# Reshaping a minibinder against a haloacid dehalogenase

The target is a haloacid dehalogenase from Lactobacillaceae: MRSIVWDFDGTLANSYPGIVVATQKSLKENFDINISKDTIYKEALKTSVRKLAGDLVNGDEDKIKLFYKSYKLYEKAYHDQIKLMPHAKIALEYCKVQGYQQFIVTHRDTSIFQIAKNLEISDYFTEIVSAEDGHVRKPDPEMLNYLISKYSIDTTDLWVIGDRKIDIDFGNTVNAKTILINNSDIDFKVNYQIANLKELNNLI

The starting binder has 70 residues: RRRFRREPGLGPLTEADMEEFERDFYEALAEGDHDEALEILENLLDNPPGPENLDRVVEAIDAYLAAIRQ

This is the structural model for those sequences.
């Protein structure tokens, strides 16, 4: 059975504008840290806003908690403005027609379910795995091994696509075929790098 | 009187909804009831505010965070 595991933010959903604004306001409001939206976006693609915020507060767990308290409020205010990435729905339909079993694995909390519903893409996915308390984050293969076991996925015919290194490392833990989208960082092992989702028609 | 509370899925927030939210939310903040203010704010955020209301929602978040800092 052919299978594809999608990341959501920055891959299927154009959610970075809200993420960047929420990060900027949270750092300013909690810590009086001034950092540009462009810098936040670049660091988010390189690693994550989680790592960026953590580094800026020197790993102080109480300050990280304060960051997330405000970040989640600000970021949620932008959820209804999230649009699909270019060609995302066409790519999902292509994979459906080609017989792919499709999944999302995301660090986003349970808000993923309402956002996917609003974007009218929920029905493409056999399962959406969101972040939960005690959840082991990518690139640890736990979430991917969960799906492989539950749906009897053949990893020799499994694709993993995302916009960051952690998504590619995630797929590599099970020797899936990997696609990096919308990211020029190539300092790691990846099977394919694409600029937009329309290119999937030529690869899978 | 009952505080602002709206179930998800009832369609876009109306101007009357926003006015009720703002009244109840800022009243809770002025009274120092930060738990109530947050509960009202989180309920609003479960309902899509739309782009026309975004500035008002962000201002409410700003006010809440400023209040709990004091």
């Amino acid at each position: 059975m052919r299978s594809i595991v999608w990341d959501f933010d920055g891959t299927l959903a154009n959610s970075y504008p809200g993420i960047v604004v929420a990060t900027q306001k949270s750092l300013k409001e909690n810590f009086d840290i001034n950092i540009s939206k462009d810098t936040i976006y670049k660091e988010a693609l390189k690693t994550s806003v989680r790592k960026l915020a953590g580094d800026l507060v020197n790993g102080d767990e109480d300050k990280i908690k304060l960051f997330y308290k405000s970040y989640k409020l600000y970021e949620k205010a932008y959820h209804d403005q999230i649009k699909l990435m270019p060609h995302a729905k066409i790519a999902l339909e292509y994979c459906k027609v080609q017989g792919y079993q499709q999944f999302i694995v995301t660090h986003r909390d349970t808000s993923i379910f309402q956002i996917a519903k609003n974007l009218e893409i929920s029905d493409y996915f056999t399962e959406i795995v969101s972040a939960e308390d005690g959840h082991v984050r990518k690139p640890d293969p736990e979430m991917l091994n969960y799906l492989i076991s539950k749906y009897s996925i053949d990893t020799t015919d499994l694709w993993v696509i995302g916009d960051r290194k952690i998504d590619i490392d995630f797929g590599n833990t099970v020797n899936a075929k990997t696609i990096l989208i919308n990211n020029s960082d190539i300092d790691f092992k990846v099977n394919y790098q694409i600029a937009n989702l329309k290119e999937l028609n030529n690869l899978i | 009187r009952r505080r602002f509370r709206r179930e998800p899925g009832l369609g876009p927030l109306t101007e009357a909804d926003m006015e009720e939210f703002e009244r109840d939310f800022y009243e809770a903040l002025a009274e120092g009831d930060h738990d109530e203010a947050l509960e009202i704010l989180e309920n609003l955020l479960d309902n899509p505010p739309g782009p026309e209301n975004l500035d008002r929602v962000v201002e409410a978040i700003d006010a809440y965070l400023a209040a709990i800092r004091q």

The site centres on a target helix, where L73, Y74, A77 and Y78 form a hydrophobic patch bordered by K25, K69, K76 and D80. The binder covers it with helices 2 and 3, and the loop between them reaches target D80.

All structures and binding changes here come from computational prediction, with no laboratory measurement. Each variant is made from the parent, the best design so far, and compared with it.

## L41->F, I61->M and L65->F

Binder L41 in helix 2 rests on target L73. In helix 3, I61 touches target L73 and Y74, and L65 touches target S70 and Y74. The three replacements are predicted to be severely damaging. No reliable binding arrangement emerges, perhaps because the larger side chains crowd the centre.

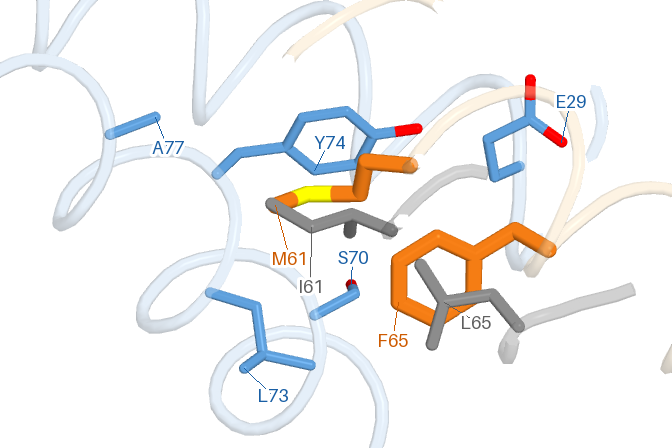
L65->F and I61->M near target S70, L73 and Y74, with old side chains gray, new ones orange and target residues blue. Only one of the repeated predictions is pictured each time, with dashes for its possible hydrogen bonds; the discussion ignores those that don't recur across predictions.

## E52->S, L54->R and L65->F

Binder E52 has no lasting contact, L54 lies against target A77 and Y78, and L65 meets target S70 and Y74. Predicted affinity falls steeply, and the binder cannot be placed with confidence. Burying arginine's charge is one plausible cost, and phenylalanine's bulk another.

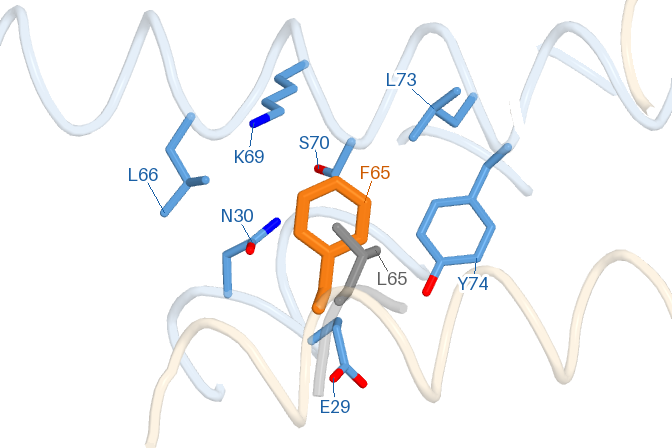
L65->F beside target S70, L73 and Y74.

## P48->Q, L54->Y and I61->T

The binder's loop residue P48 touches target D80, while its L54 and I61 cover the hydrophobic patch. Predicted binding is greatly reduced, leaving the complex uncertain. Tyrosine may be too large for its place, or threonine too small and polar.

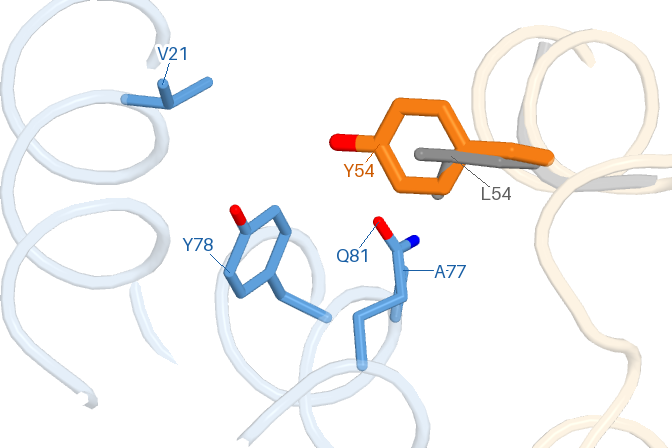
L54->Y near target A77, Y78 and Q81.

## L38->E and P49->Y

Binder L38 contacts target L73, and P49 only brushes target A77 and D80. This pair is predicted to weaken binding. E38 forms a salt bridge with target K69, and Y49 makes hydrogen bonds with target A77 and D80, but binder P48 loses its contact. The new polar interactions may not repay the lost packing.

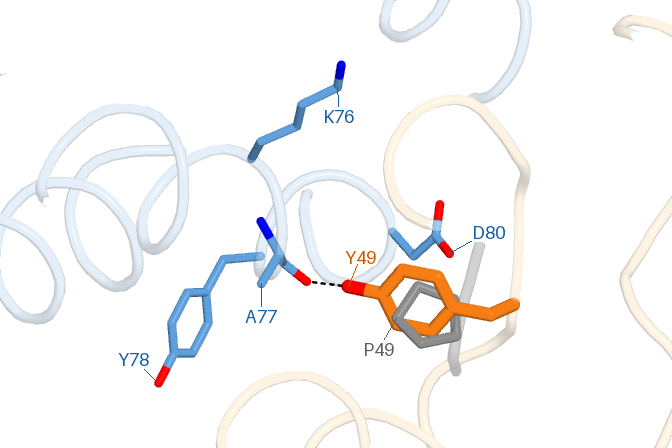
P49->Y beside target A77 and D80.

## L44->V and I68->L

Binder L44 has no consistent partner, and I68 grazes target K69. The replacements are predicted to be tolerated, with binding essentially unchanged, so the parent stays. Both new residues remain marginal to the interface, which probably explains the result, although binder V58 now reaches target Y74.

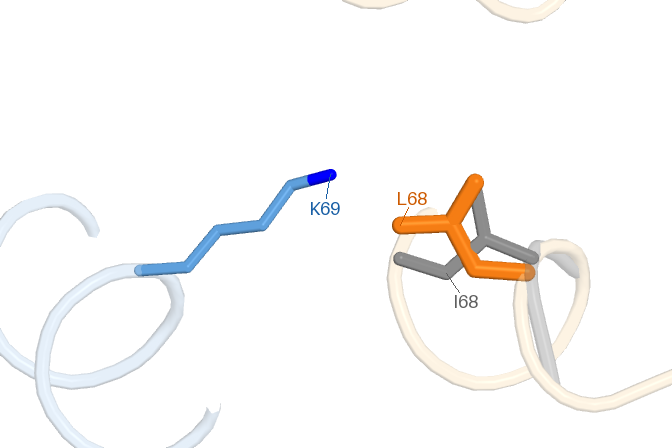
I68->L next to target K69.

## D17->E and V58->I

Binder D17, in helix 1, makes no regular contact, whereas V58, in helix 3, leans on target K25. Predicted affinity rises, and this variant becomes the parent. I58 touches both K25 and Y74 of the target, while E17 remains unengaged. The extra carbon may fill the space beside the ring better, though the two replacements are not separated.

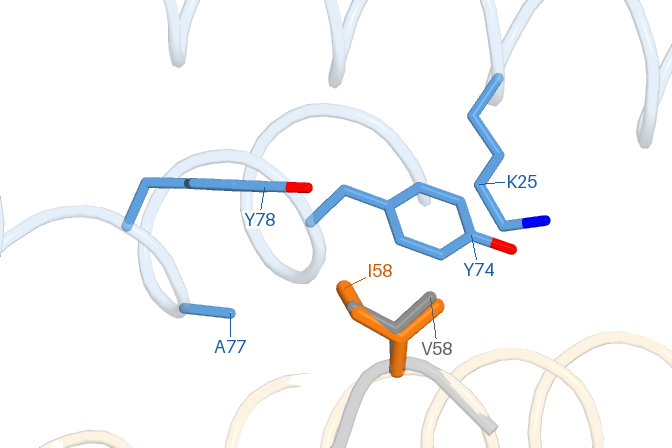
V58->I among target K25, Y74 and Y78.

## L45->V and D62->F

Binder L45 spans target L73, K76 and A77. Binder D62 forms a salt bridge with target K25 and a hydrogen bond with target Y74. Replacing both is predicted to weaken binding drastically. No dependable complex results; valine may fall short, and phenylalanine can make neither polar interaction.

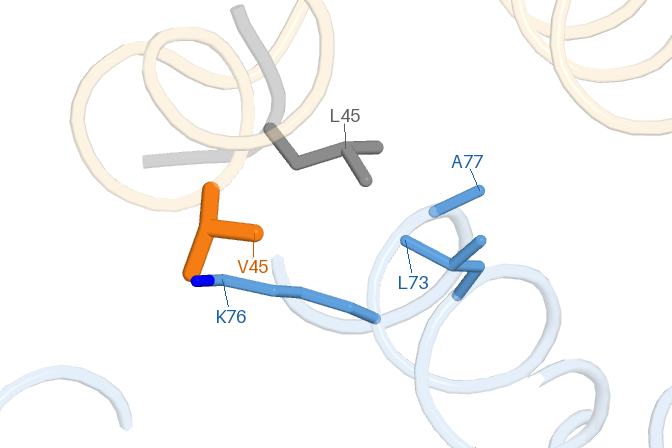
L45->V, overlaid on the parent's pose, near target L73, K76 and A77.

## D46->Q and P48->L

Binder D46 pairs with target K76, and P48 sits against target D80. Predicted binding is improved, and both replacements are carried forward. Q46 gives up the salt bridge and binder L45 leaves target L73, but L48 covers target H79 as well as D80. Broader contact, or a loop freed from proline's constraint, may outweigh the losses.

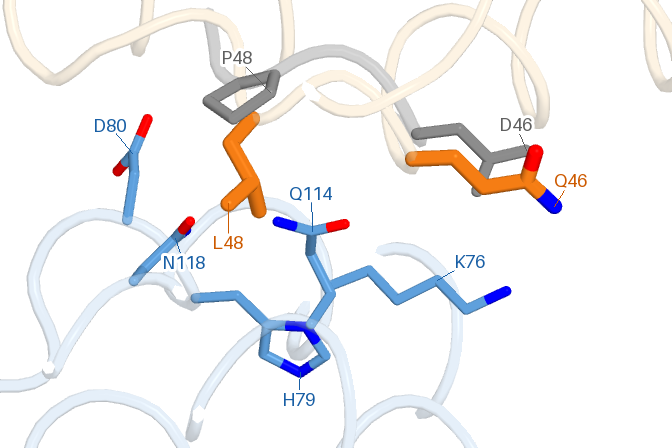
P48->L and D46->Q near target K76, H79 and D80.

## N43->D, Q46->D and I58->V

Neither N43 nor Q46 of the binder holds a contact, while I58 rests on target Y74. The combination is predicted to be damaging. D46 recovers the bridge to target K76, but V58 touches target K25 instead of the ring. Poorer packing is a possible cause, as is the added negative charge.

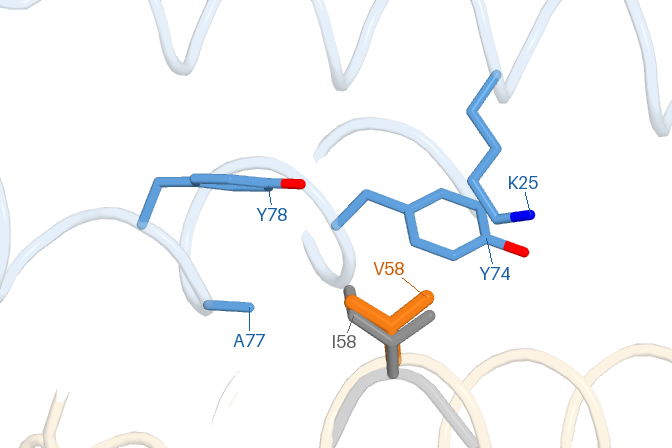
I58->V near target K25 and Y74.

## N43->D, L48->P and I58->V

In the parent, N43 is unengaged, L48 covers target H79 and D80, and I58 meets target Y74. Here predicted affinity falls sharply. P48 loses target H79, although V58 touches target K25 and Y74. Binder L38 and P51 also lose contacts, and binder D62 approaches the like-charged target E29, suggesting a less favorable seating.

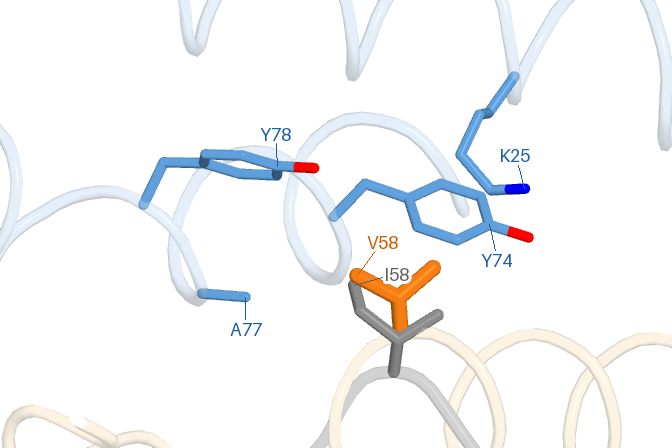
I58->V with target K25, Y74 and A77.

## E7->R, L48->P and I58->V

The same reversions at binder L48 and I58, beside target H79, D80 and Y74, now accompany a replacement of E7, which has no target partner. Predicted binding is reduced. R7 finds no partner either, and P48 and V58 make the same contacts as in the preceding variant. The shared reversions are the likely cost, but the contacts do not clearly explain why this loss is milder.

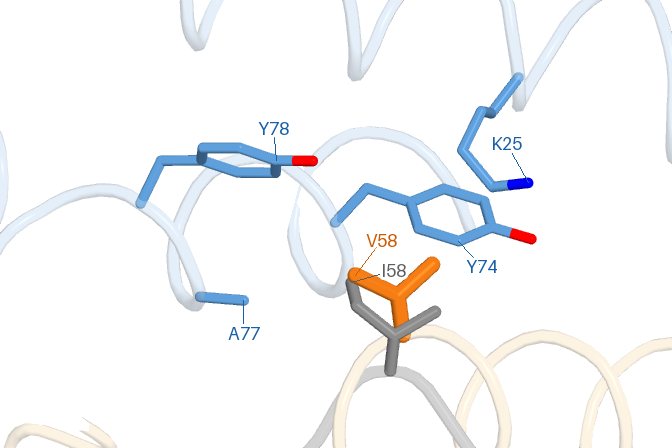
I58->V facing target Y74, A77 and Y78.

## L48->F, D62->M and L65->F

Binder L48 touches target H79 and D80, D62 bonds to target K25 and Y74, and L65 lies on target S70 and Y74. These replacements are predicted to weaken binding. F48 extends to target Q114 and I115, but M62 offers only packing against target Y74, and F65 trades that ring for target K69 and L73. More hydrophobic surface apparently fails to make up for the polar bonds.

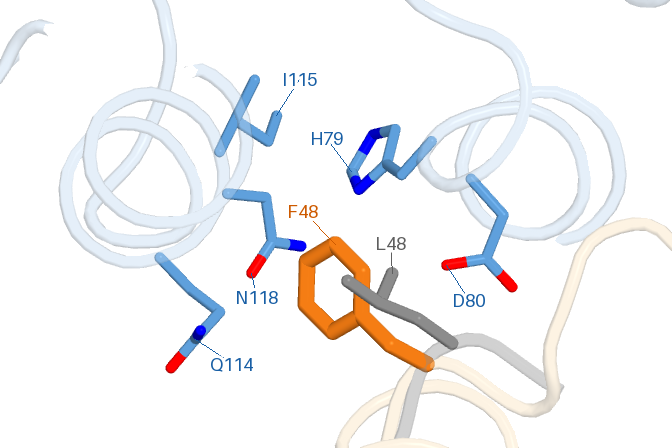
L48->F near target H79, D80, Q114 and I115.

## L41->F and R69->V

Binder L41 contacts target L73, and R69 hydrogen-bonds to target N30. A large fall in predicted affinity follows. F41 keeps its partner, but V69 has none, and binder L38 and L45 lose target L73 and A77, respectively. The ring may displace helix 2, and the missing hydrogen bond may also matter.

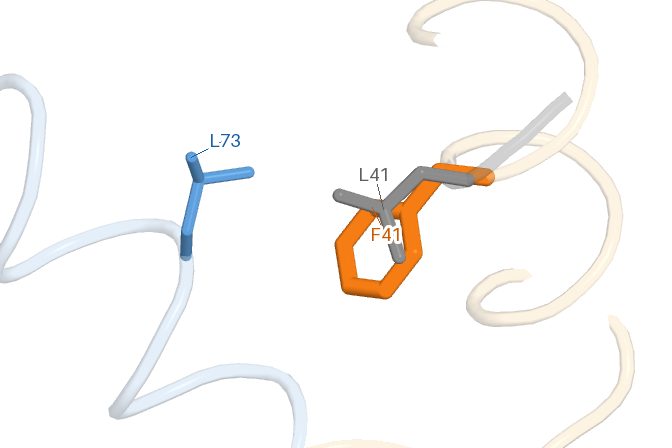
L41->F against target L73.

## L54->P and I68->V

Binder L54 sits on target A77 and Y78, and in this parent I68 rests against target K69. The variant is predicted to be highly damaging and has no well-defined placement. Proline probably removes packing and may distort the start of helix 3, while valine shortens the reach at its other end.

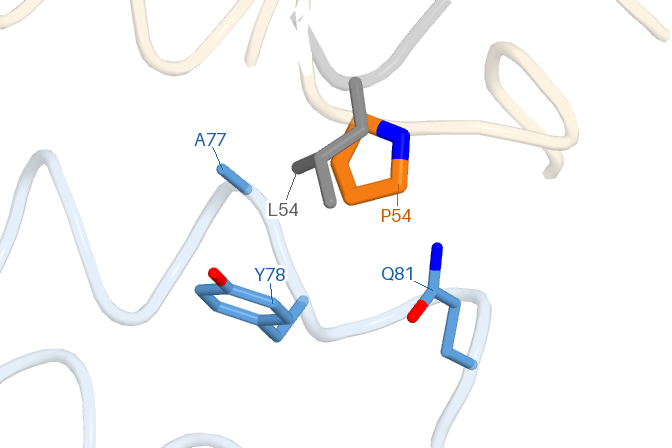
L54->P beside target A77, Y78 and Q81.

## P51->K, L65->S and I68->E

Binder P51 touches target Q81, L65 touches target S70 and Y74, and I68 touches target K69. Predicted binding is much reduced, and the new contacts cannot be trusted. Two polar replacements plausibly strip helix 3 of needed hydrophobic surface.

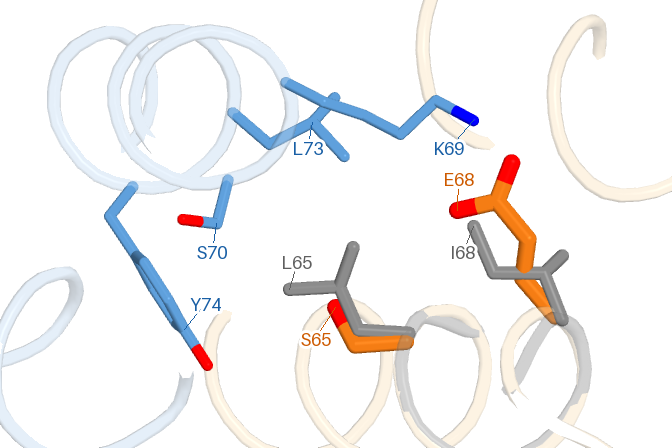
L65->S and I68->E, overlaid on the parent's pose, near target K69, S70 and Y74.

## Q46->D, L48->S and P51->E

Binder Q46 lacks a partner, L48 covers target H79 and D80, and P51 meets target Q81. Together the replacements are predicted to be advantageous, giving a new parent. D46 bridges to target K76, S48 hydrogen-bonds to target D80, and E51 pairs with target K83 while lying along target D80 and Q81. Binder L45 also regains target L73. This polar set seems to complement the charged rim, though no member is isolated.

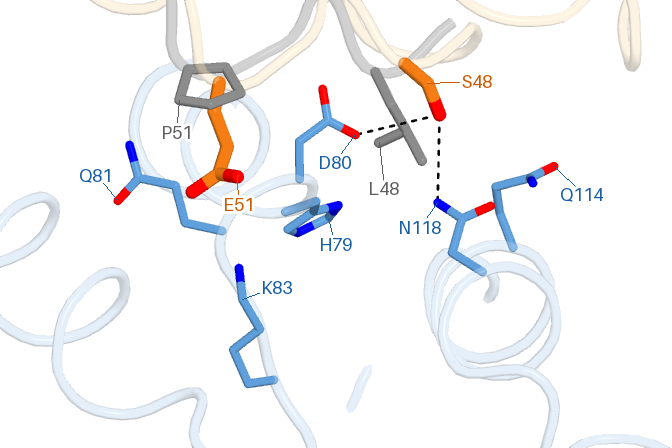
L48->S and P51->E near target D80, Q81 and K83.

## G50->E, E51->R and L65->I

The backbone of binder G50 bonds to target D80, E51 pairs with target K83, and L65 spans target S70, L73 and Y74. Predicted affinity falls. The loop loses its salt bridge and both hydrogen bonds to target D80, and I65 keeps only target S70. Glycine may permit a necessary loop shape, and arginine is a poor match for a nearby lysine.

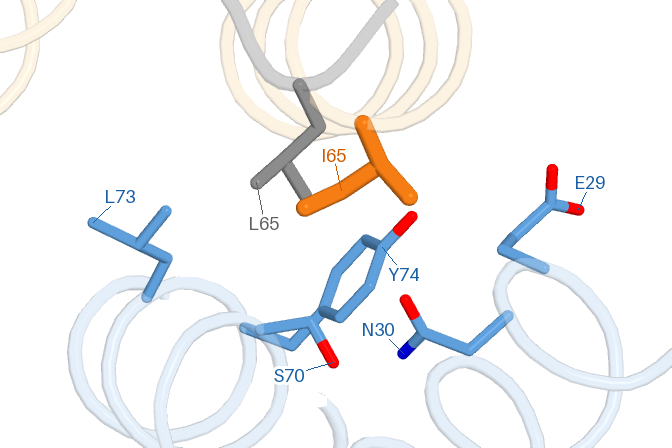
L65->I near target S70, L73 and Y74.

## E51->H, I58->Q and L65->F

Binder E51 engages target D80, Q81 and K83, I58 contacts target Y74 and Y78, and L65 covers target S70, L73 and Y74. This variant is predicted to weaken binding greatly, and no credible complex emerges. A lost charge pair, a polar amide on the patch and a bulky ring could each contribute.

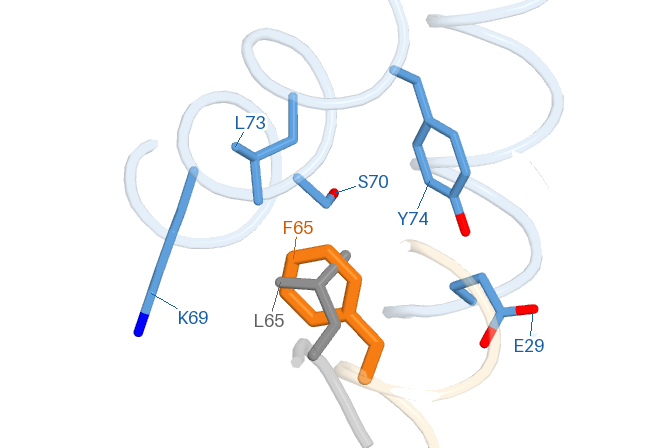
L65->F among target K69, S70, L73 and Y74.

## What this target wants

The best design comes from the Q46->D, L48->S and P51->E variant, and its predicted binding is far better than at the start. It carries D17->E, P48->S, P51->E and V58->I overall: RRRFRREPGLGPLTEAEMEEFERDFYEALAEGDHDEALEILENLLDNSPGEENLDRVIEAIDAYLAAIRQ

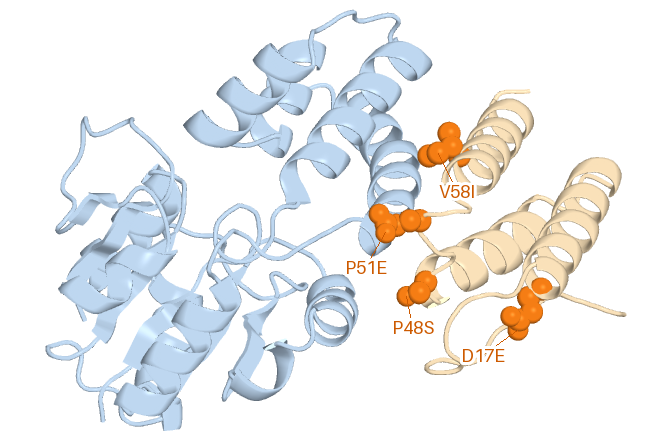
The final complex, with the target pale blue, the binder pale orange and side chains that differ from the start as orange spheres.

The predictions favor an aliphatic core of binder L41, L45, L54, I58, I61 and L65 over target L73, Y74, A77 and Y78, with isoleucine apparently preferred to valine at 58. Around it they favor polar partners: binder D62 for target K25 and Y74, R69 for target N30, S48 and the G50 backbone for target D80, and E51 for target K83. The bridge from binder D46 to target K76 appears more negotiable.

They disfavor variants that put aromatic rings, polar groups or proline at the core positions, or hydrophobic residues at binder 62 and 69. Because every variant combines replacements, these preferences for individual positions remain inferences.